Side-chain replacements in a minibinder against a Rothia NIPSNAP domain-containing protein

Target sequence: MSSDASDRESEQNSQFGAEKETAPVVEMVRFRVIAGQEAAAREWVAYLRDHPTQFRETMIPERMQVETILSDEQEDRLHLTWFSVQLPGGAPVQDSEHELDRIHLDYWHRCIDPDWGPQRLTPEIFMTSEPVQRAFEQ

Starting binder sequence: ETEKEKEYRKLNRLAYKLMELGLLFLNGKANEETKKELEKYKDKYFKKKEEIFKDKSPENIEAYHAYRHPMRLAERFLKRVERKIKKEEQ

A model of the two together, with the target as the first chain:
Amino acid sequence: MSSDASDRESEQNSQFGAEKETAPVVEMVRFRVIAGQEAAAREWVAYLRDHPTQFRETMIPERMQVETILSDEQEDRLHLTWFSVQLPGGAPVQDSEHELDRIHLDYWHRCIDPDWGPQRLTPEIFMTSEPVQRAFEQ
Amino acid sequence: ETEKEKEYRKLNRLAYKLMELGLLFLNGKANEETKKELEKYKDKYFKKKEEIFKDKSPENIEAYHAYRHPMRLAERFLKRVERKIKKEEQ
């Protein structure tokens, strides 16, 4: 049995994480915006909001089913939280020509403080209605 | 901050350096020095990642899920940058 290179890359990442499981992976991680980059971070969020087709296109190869970005301010510092639900078996590494991927790189590097956190919340329960559950099982 | 989280922070700083260098290529501002720096930091990054990934404990896997975003971003764009460099050398 020859193995597919894509399957090997996915398996390597899954062996390290929980990506071999059939259940959706739920993630919630909070980052802090670099002081002085708050306007850039808001611009980033507005860009994503204003380009939903591009955003949705980037989710497909990763098998991302839900992605939302939340914000809060604590002690006059802006924080961005990613909440995501991802099915296993997504493409782990892909050469992307998508414009949104370049924009994400630029904004992340400019905006997200590498020396703070991140703060990850452990998912304890993830529950869906039956129609949503059936969609995930496809 | 645990010792594992400190190791991932070091790896994330390397990922940020790769992002910085990669953006120079994507913006048409890279030169031969940039290319040499990219190879140097690519080697440092993957060596550190390999070292960290030897530990298969649940604690390390939990830390990965918190720290993986700069890693995934840098690695995705590194492929794009390397393809561009390869085309230019043809």

All structures and binding effects described here were predicted by computation, and none was measured at the bench.

1. Y8->F/H69->F/L73->I/R76->M was expected to be a much weaker binder than its parent, the starting design. In helix 3, F69 kept the histidine's contacts with target V29, F31 and W108, while I73 traded target H104 for L105. M76 lay against target V93, Q94 and L105 but could not replace the arginine's salt bridges to target E62 and D101, a plausible cost.

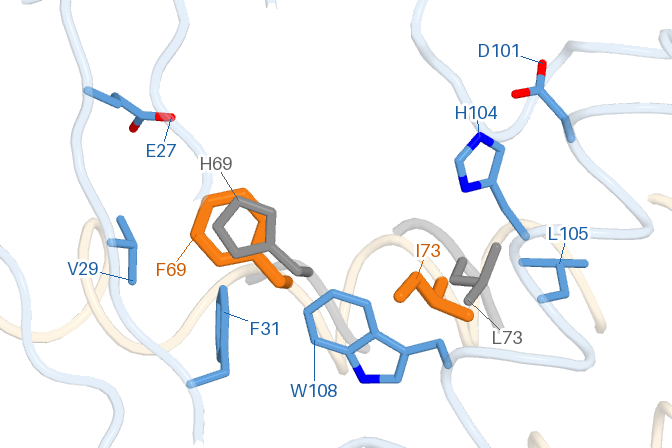
H69->F and L73->I near target V29, F31, H104, L105 and W108, with old side chains gray, new ones orange and target residues blue. In every panel, a dashed line is a polar contact in that particular model; a bond that most other predictions lack is treated as absent in the text.

2. For N60->M/I61->E/R68->Y/R83->E, the expectation was a far weaker binder, and no reliable complex emerged. The parent's R68 and R83 had paired with target E27 and D95, and I61 had touched target F16. Removing those positive charges while adding acids may have suited this acidic surface poorly.

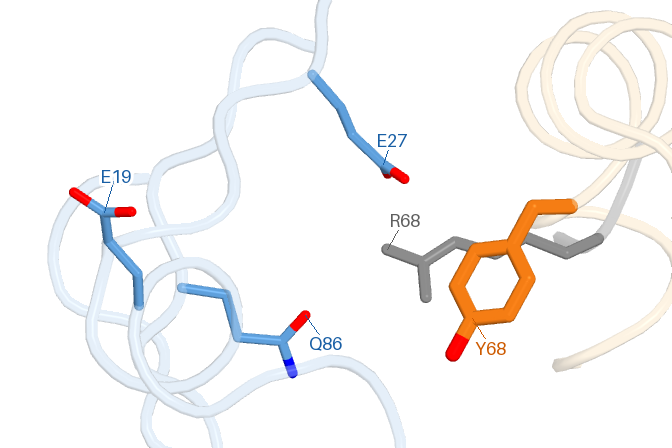
R68->Y beside target E19, E27 and Q86.

3. R13->Q/L26->N/F53->K/I61->V was also expected to be a much weaker binder. In helix 1, Q13 reduced a salt bridge with target D115 to a hydrogen bond, and N26 settled against target R102. Neither K53 nor V61 kept hold of target F16. The binder shifted, and its R9 lost backbone hydrogen bonds to target P114 and G117.

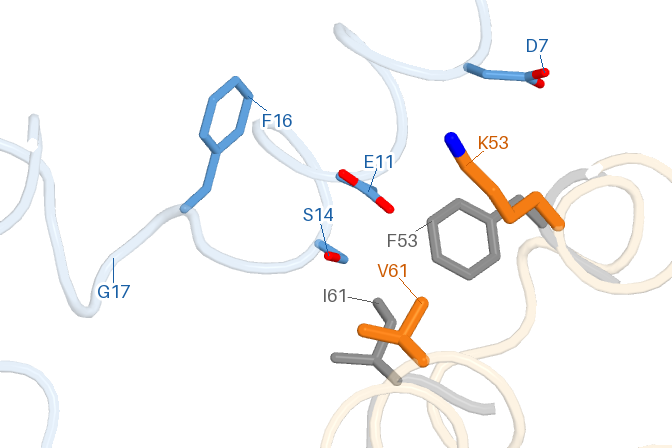
F53->K and I61->V near target S14, F16 and G17.

4. The mutant R9->Y/E20->T/R80->N/R83->K was expected to be a considerably weaker binder. Its placement was uncertain, so only the old contacts offered clues. R9 had gripped the target's P114 to G117 loop, E20 had rested on target H109, and R80 and R83 had engaged the target's D95 to E97 loop. Giving up arginines at both ends of the site may have loosened it.

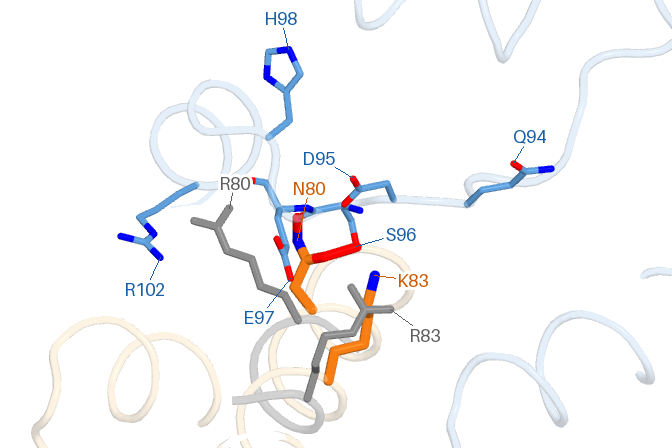
R80->N and R83->K beside target D95, S96 and E97.

5. With E20->V/L73->V/R83->Q, a far weaker binder was expected, again without a dependable model of the complex. Valine may have been too short to fill the space L73 had occupied against target H104 and W108. Neutral Q83 could not form a salt bridge to target D95, and V20 replaced a side chain that had touched target H109.

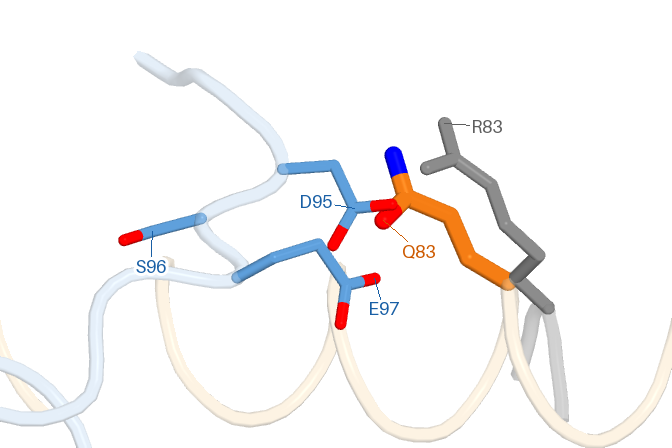
R83->Q near target D95, S96 and E97, with the mutant laid onto the parent's pose.

6. R13->N/Y16->M/Y64->F/R83->H gave what was expected to be a much weaker binder. Y16 had lain against target W108, H109 and P114 and hydrogen-bonded to W108 and the I112 backbone. M16, with neither ring nor hydroxyl, touched only H109, and N13 let go of target D115. These helix 1 losses probably outweighed the contacts that F64 and H83 retained with target F16 and D95.

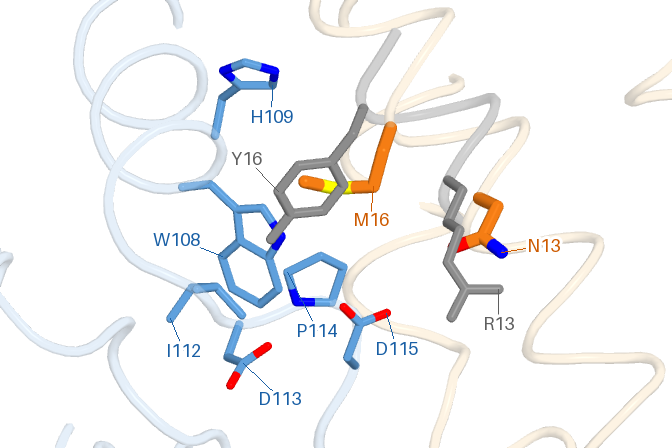
Y16->M and R13->N near target W108, H109, I112, P114 and D115.

7. A far weaker binder was expected from E62->M/A66->F/L73->R, which could not be placed with confidence. M62 removed the charge that had paired with target R120, and F66 added bulk where alanine had fitted against the same arginine. R73 brought a charge to the position facing target H104 and W108, where burying it would probably be costly.

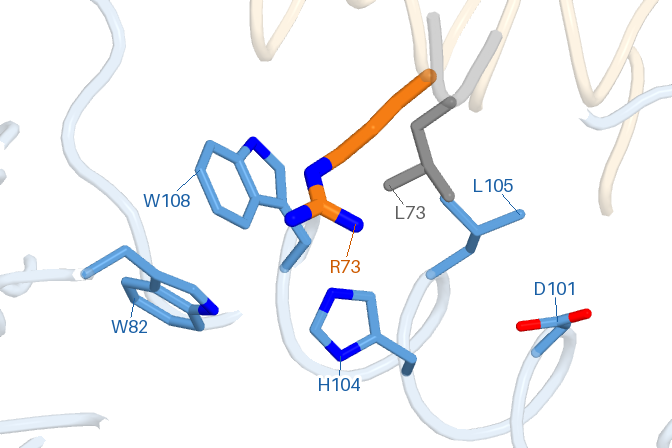
L73->R near target H104, L105 and W108.

8. Y64->A/H69->Y/P70->I was expected to be a weaker binder. A64 still touched target F16. Y69 reached target W82 and hydrogen-bonded to S84 but left W108, while I70 added target F31 to the proline's contact with W108. The larger side chains may have nudged the binder, since its R9 lost contact with target P114 and D115.

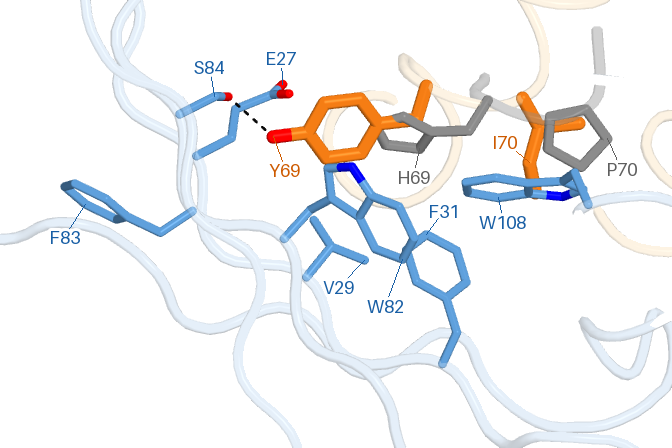
H69->Y and P70->I near target V29, F31, W82, S84 and W108.

9. M19->R/F53->W/K56->L was expected to be a much weaker binder and had no trustworthy bound position. M19 had covered target L105 and H109, a largely nonpolar surface likely to suit methionine better than arginine. W53 and L56 altered the residues near target F16, and their share of the effect was unknown.

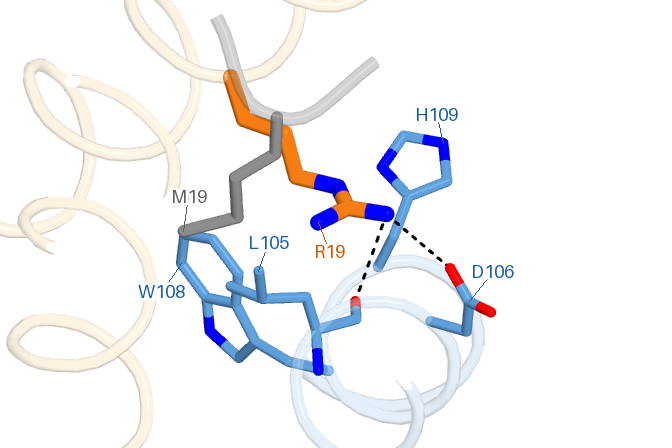
M19->R beside target L105, W108 and H109.

10. The replacements R9->K/F53->L/A66->Y were expected to make a far weaker binder. L53 and Y66 kept their predecessors' contacts with target F16 and R120. K9 only grazed the target's P114 to G117 loop, perhaps because lysine lacks arginine's reach and broad hydrogen-bonding head. Farther along the site, binder R80 lost target S96 and E97.

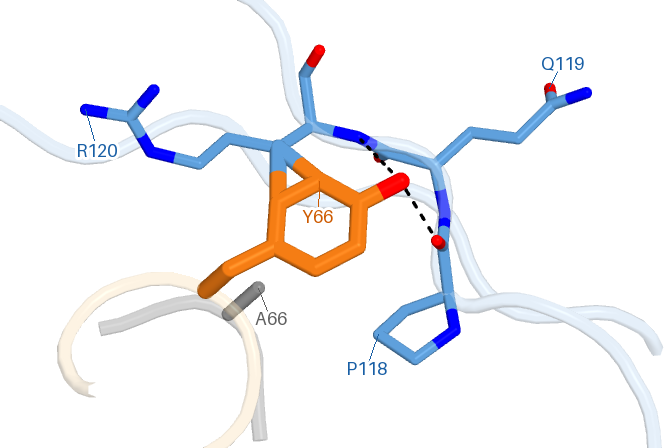
A66->Y beside target P118, Q119 and R120.

11. H65->K/R68->K/F77->L/R83->K was expected to be a stronger binder and became the parent. K68 preserved the salt bridge to target E27, but K65 put a like charge near target R120, L77 kept L105 while losing target D101 and R102, and K83 left target D95. These changes did not explain the gain. New contacts with the target's N-terminal stretch, including a salt bridge from binder D43 to target R8, may have contributed.

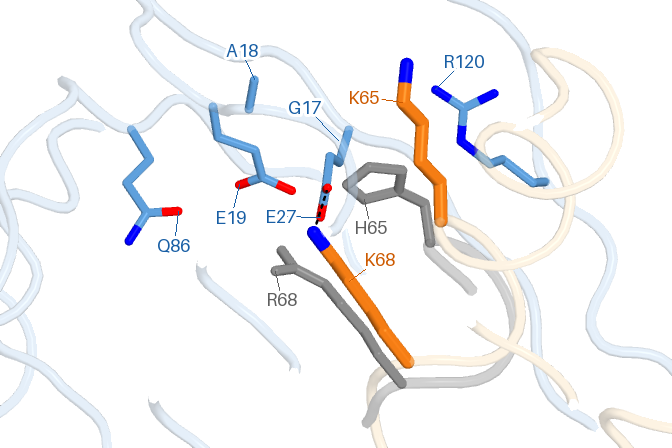
H65->K and R68->K near target E27, Q86 and R120.

12. E50->D/E62->D/L77->N, built on mutant 11, was expected to be a stronger binder and took over as the parent. The shorter D62 kept the salt bridge to target R120, N77 still lay against target L105, and D50 in helix 2 made no lasting contact. Binder N12 gained a hydrogen bond to the target P114 backbone and E20 regained target H109, while the contacts with target S3, A5 and R8 disappeared. Helix 1 may have seated better, though no single replacement could be credited.

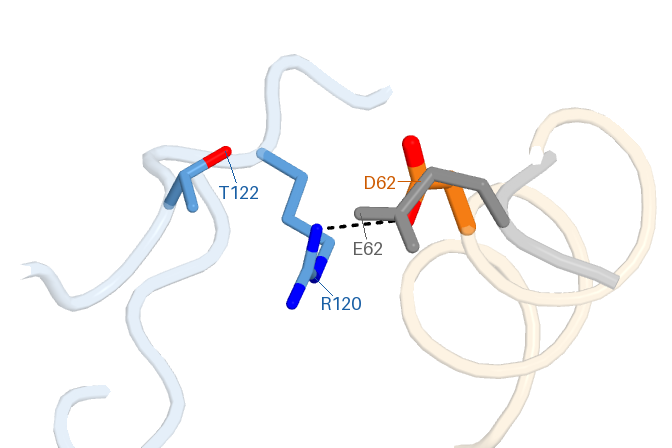
E62->D beside target R120 and T122.

13. Compared with mutant 12, K65->R/P70->I/N77->L was expected to be a much weaker binder. R65 gained a salt bridge to target E27 but remained near the like-charged R120, I70 again added target F31, and L77 kept target L105. Meanwhile binder R9 lost target D115 and Y16 stopped resting on target W108. As in mutant 8, extra bulk at position 70 may have disturbed helix 1.

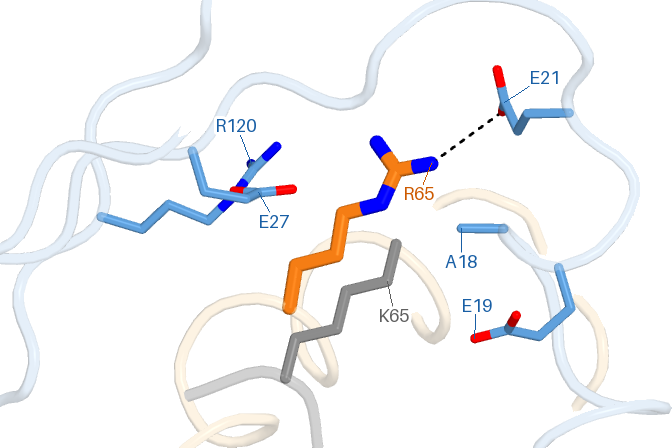
K65->R near target E19, E27 and R120.

14. For E20->A/L23->F/L73->F/K83->F, a far weaker binder was expected. A20 only brushed target H109, and F83 gave up the salt bridge that K83 made with target D95 in this parent. F23 and F73 touched the same stretch of target helix, H104 to H109, as the leucines had, so the larger rings found no new partners.

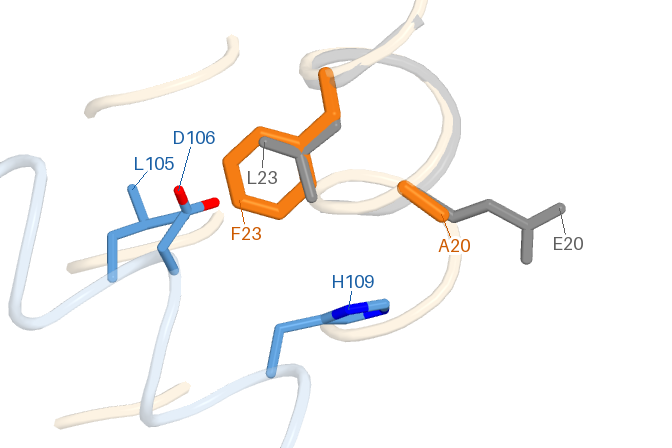
L23->F and E20->A near target L105, D106 and H109, with the parent laid onto the mutant's pose.

15. M19->T/E20->N/R80->F was expected to be a considerably weaker binder. The short T19 kept target L105 but no longer reached W108 or H109, although N20 gained a hydrogen bond to H109. F80 lay against target S96 and E97 without the arginine's hydrogen bond to the S96 backbone. Thinner nonpolar cover and that missing bond were both possible causes.

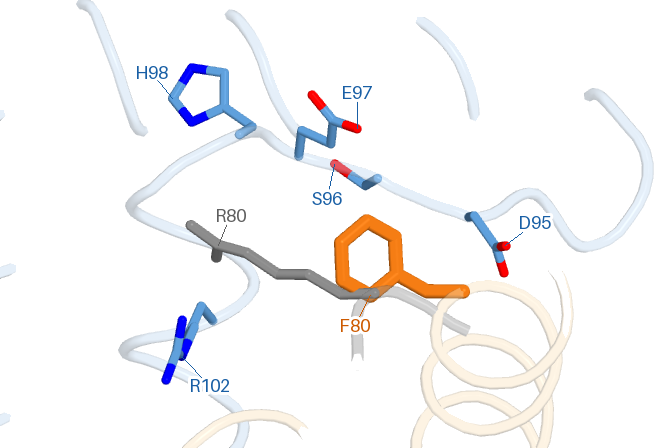
R80->F beside target D95, S96 and E97.

16. A much weaker binder was expected from Y16->Q/M19->L/E20->D/L73->W, and its bound position was unresolved. Every replaced residue had faced the target helix carrying W108 and H109. Q16 removed the aromatic ring, L19 and D20 shortened the binder's reach, and W73 may have crowded a space that leucine had filled.

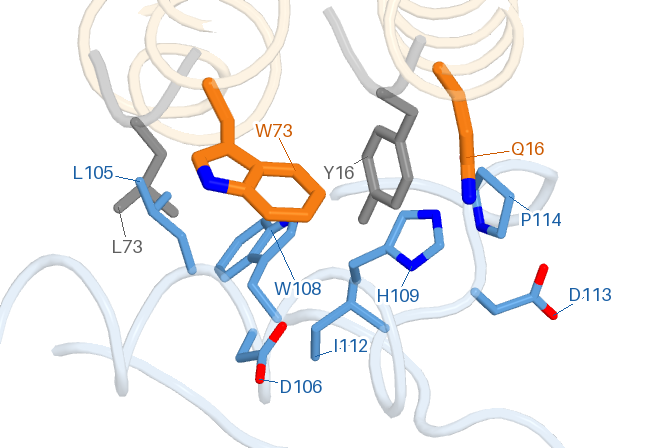
Y16->Q and L73->W near target L105, W108, H109 and P114.

17. K65->R/L73->I/N77->L was expected to be a far weaker binder. R65 stayed near target R120 and lost E27, which paired with binder K68 instead. I73 and L77 kept their predecessors' partners, leaving little local explanation. On helix 1, however, R9, N12 and E20 lost contacts with target D115, P114 and H109, suggesting a less favorable seating.

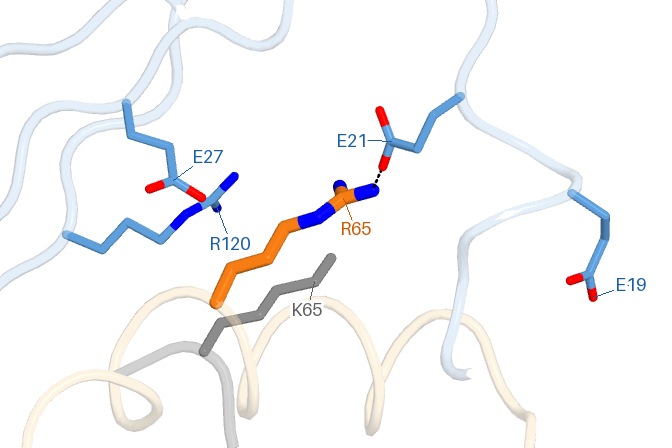
K65->R near target E21, E27 and R120.

Mutant 12 was the best design overall and was expected to be a much stronger binder than the start, with a confidently predicted interface. It carried E50->D/E62->D/H65->K/R68->K/F77->N/R83->K.

Final binder sequence: ETEKEKEYRKLNRLAYKLMELGLLFLNGKANEETKKELEKYKDKYFKKKDEIFKDKSPENIDAYKAYKHPMRLAERNLKRVEKKIKKEEQ

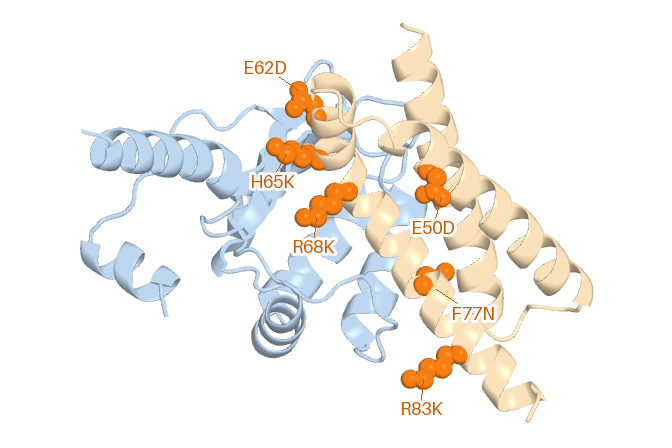
The final complex, with the target pale blue, the binder pale orange and side chains that differ from the start as orange spheres.

Because replacements always came in groups, the preferences at single positions remained inferences. The predictions favored covering target L105, W108 and H109 with a closely fitted core: tyrosine at binder position 16 for its ring and hydroxyl, methionine at 19, leucines at 23 and 73, histidine at 69 and proline at 70. Every mutant that altered this core or the neighboring E20 was expected to be a weaker binder, whether the new side chains were larger, smaller or charged.

Around the core, the predictions favored complementary charges and hydrogen bonds. Binder R9 and R13 held the target's D115 loop, an acid at 62 paired with target R120, R76 paired with target E62, and R80 and a basic residue at 83 met target S96 and D95. They also favored keeping A66 small, with lysines at 65 and 68 and asparagine at 77. The changes to avoid were removing the charges on this rim, burying a charge in the core, and adding bulk that gained local contacts while helix 1 lost its hold.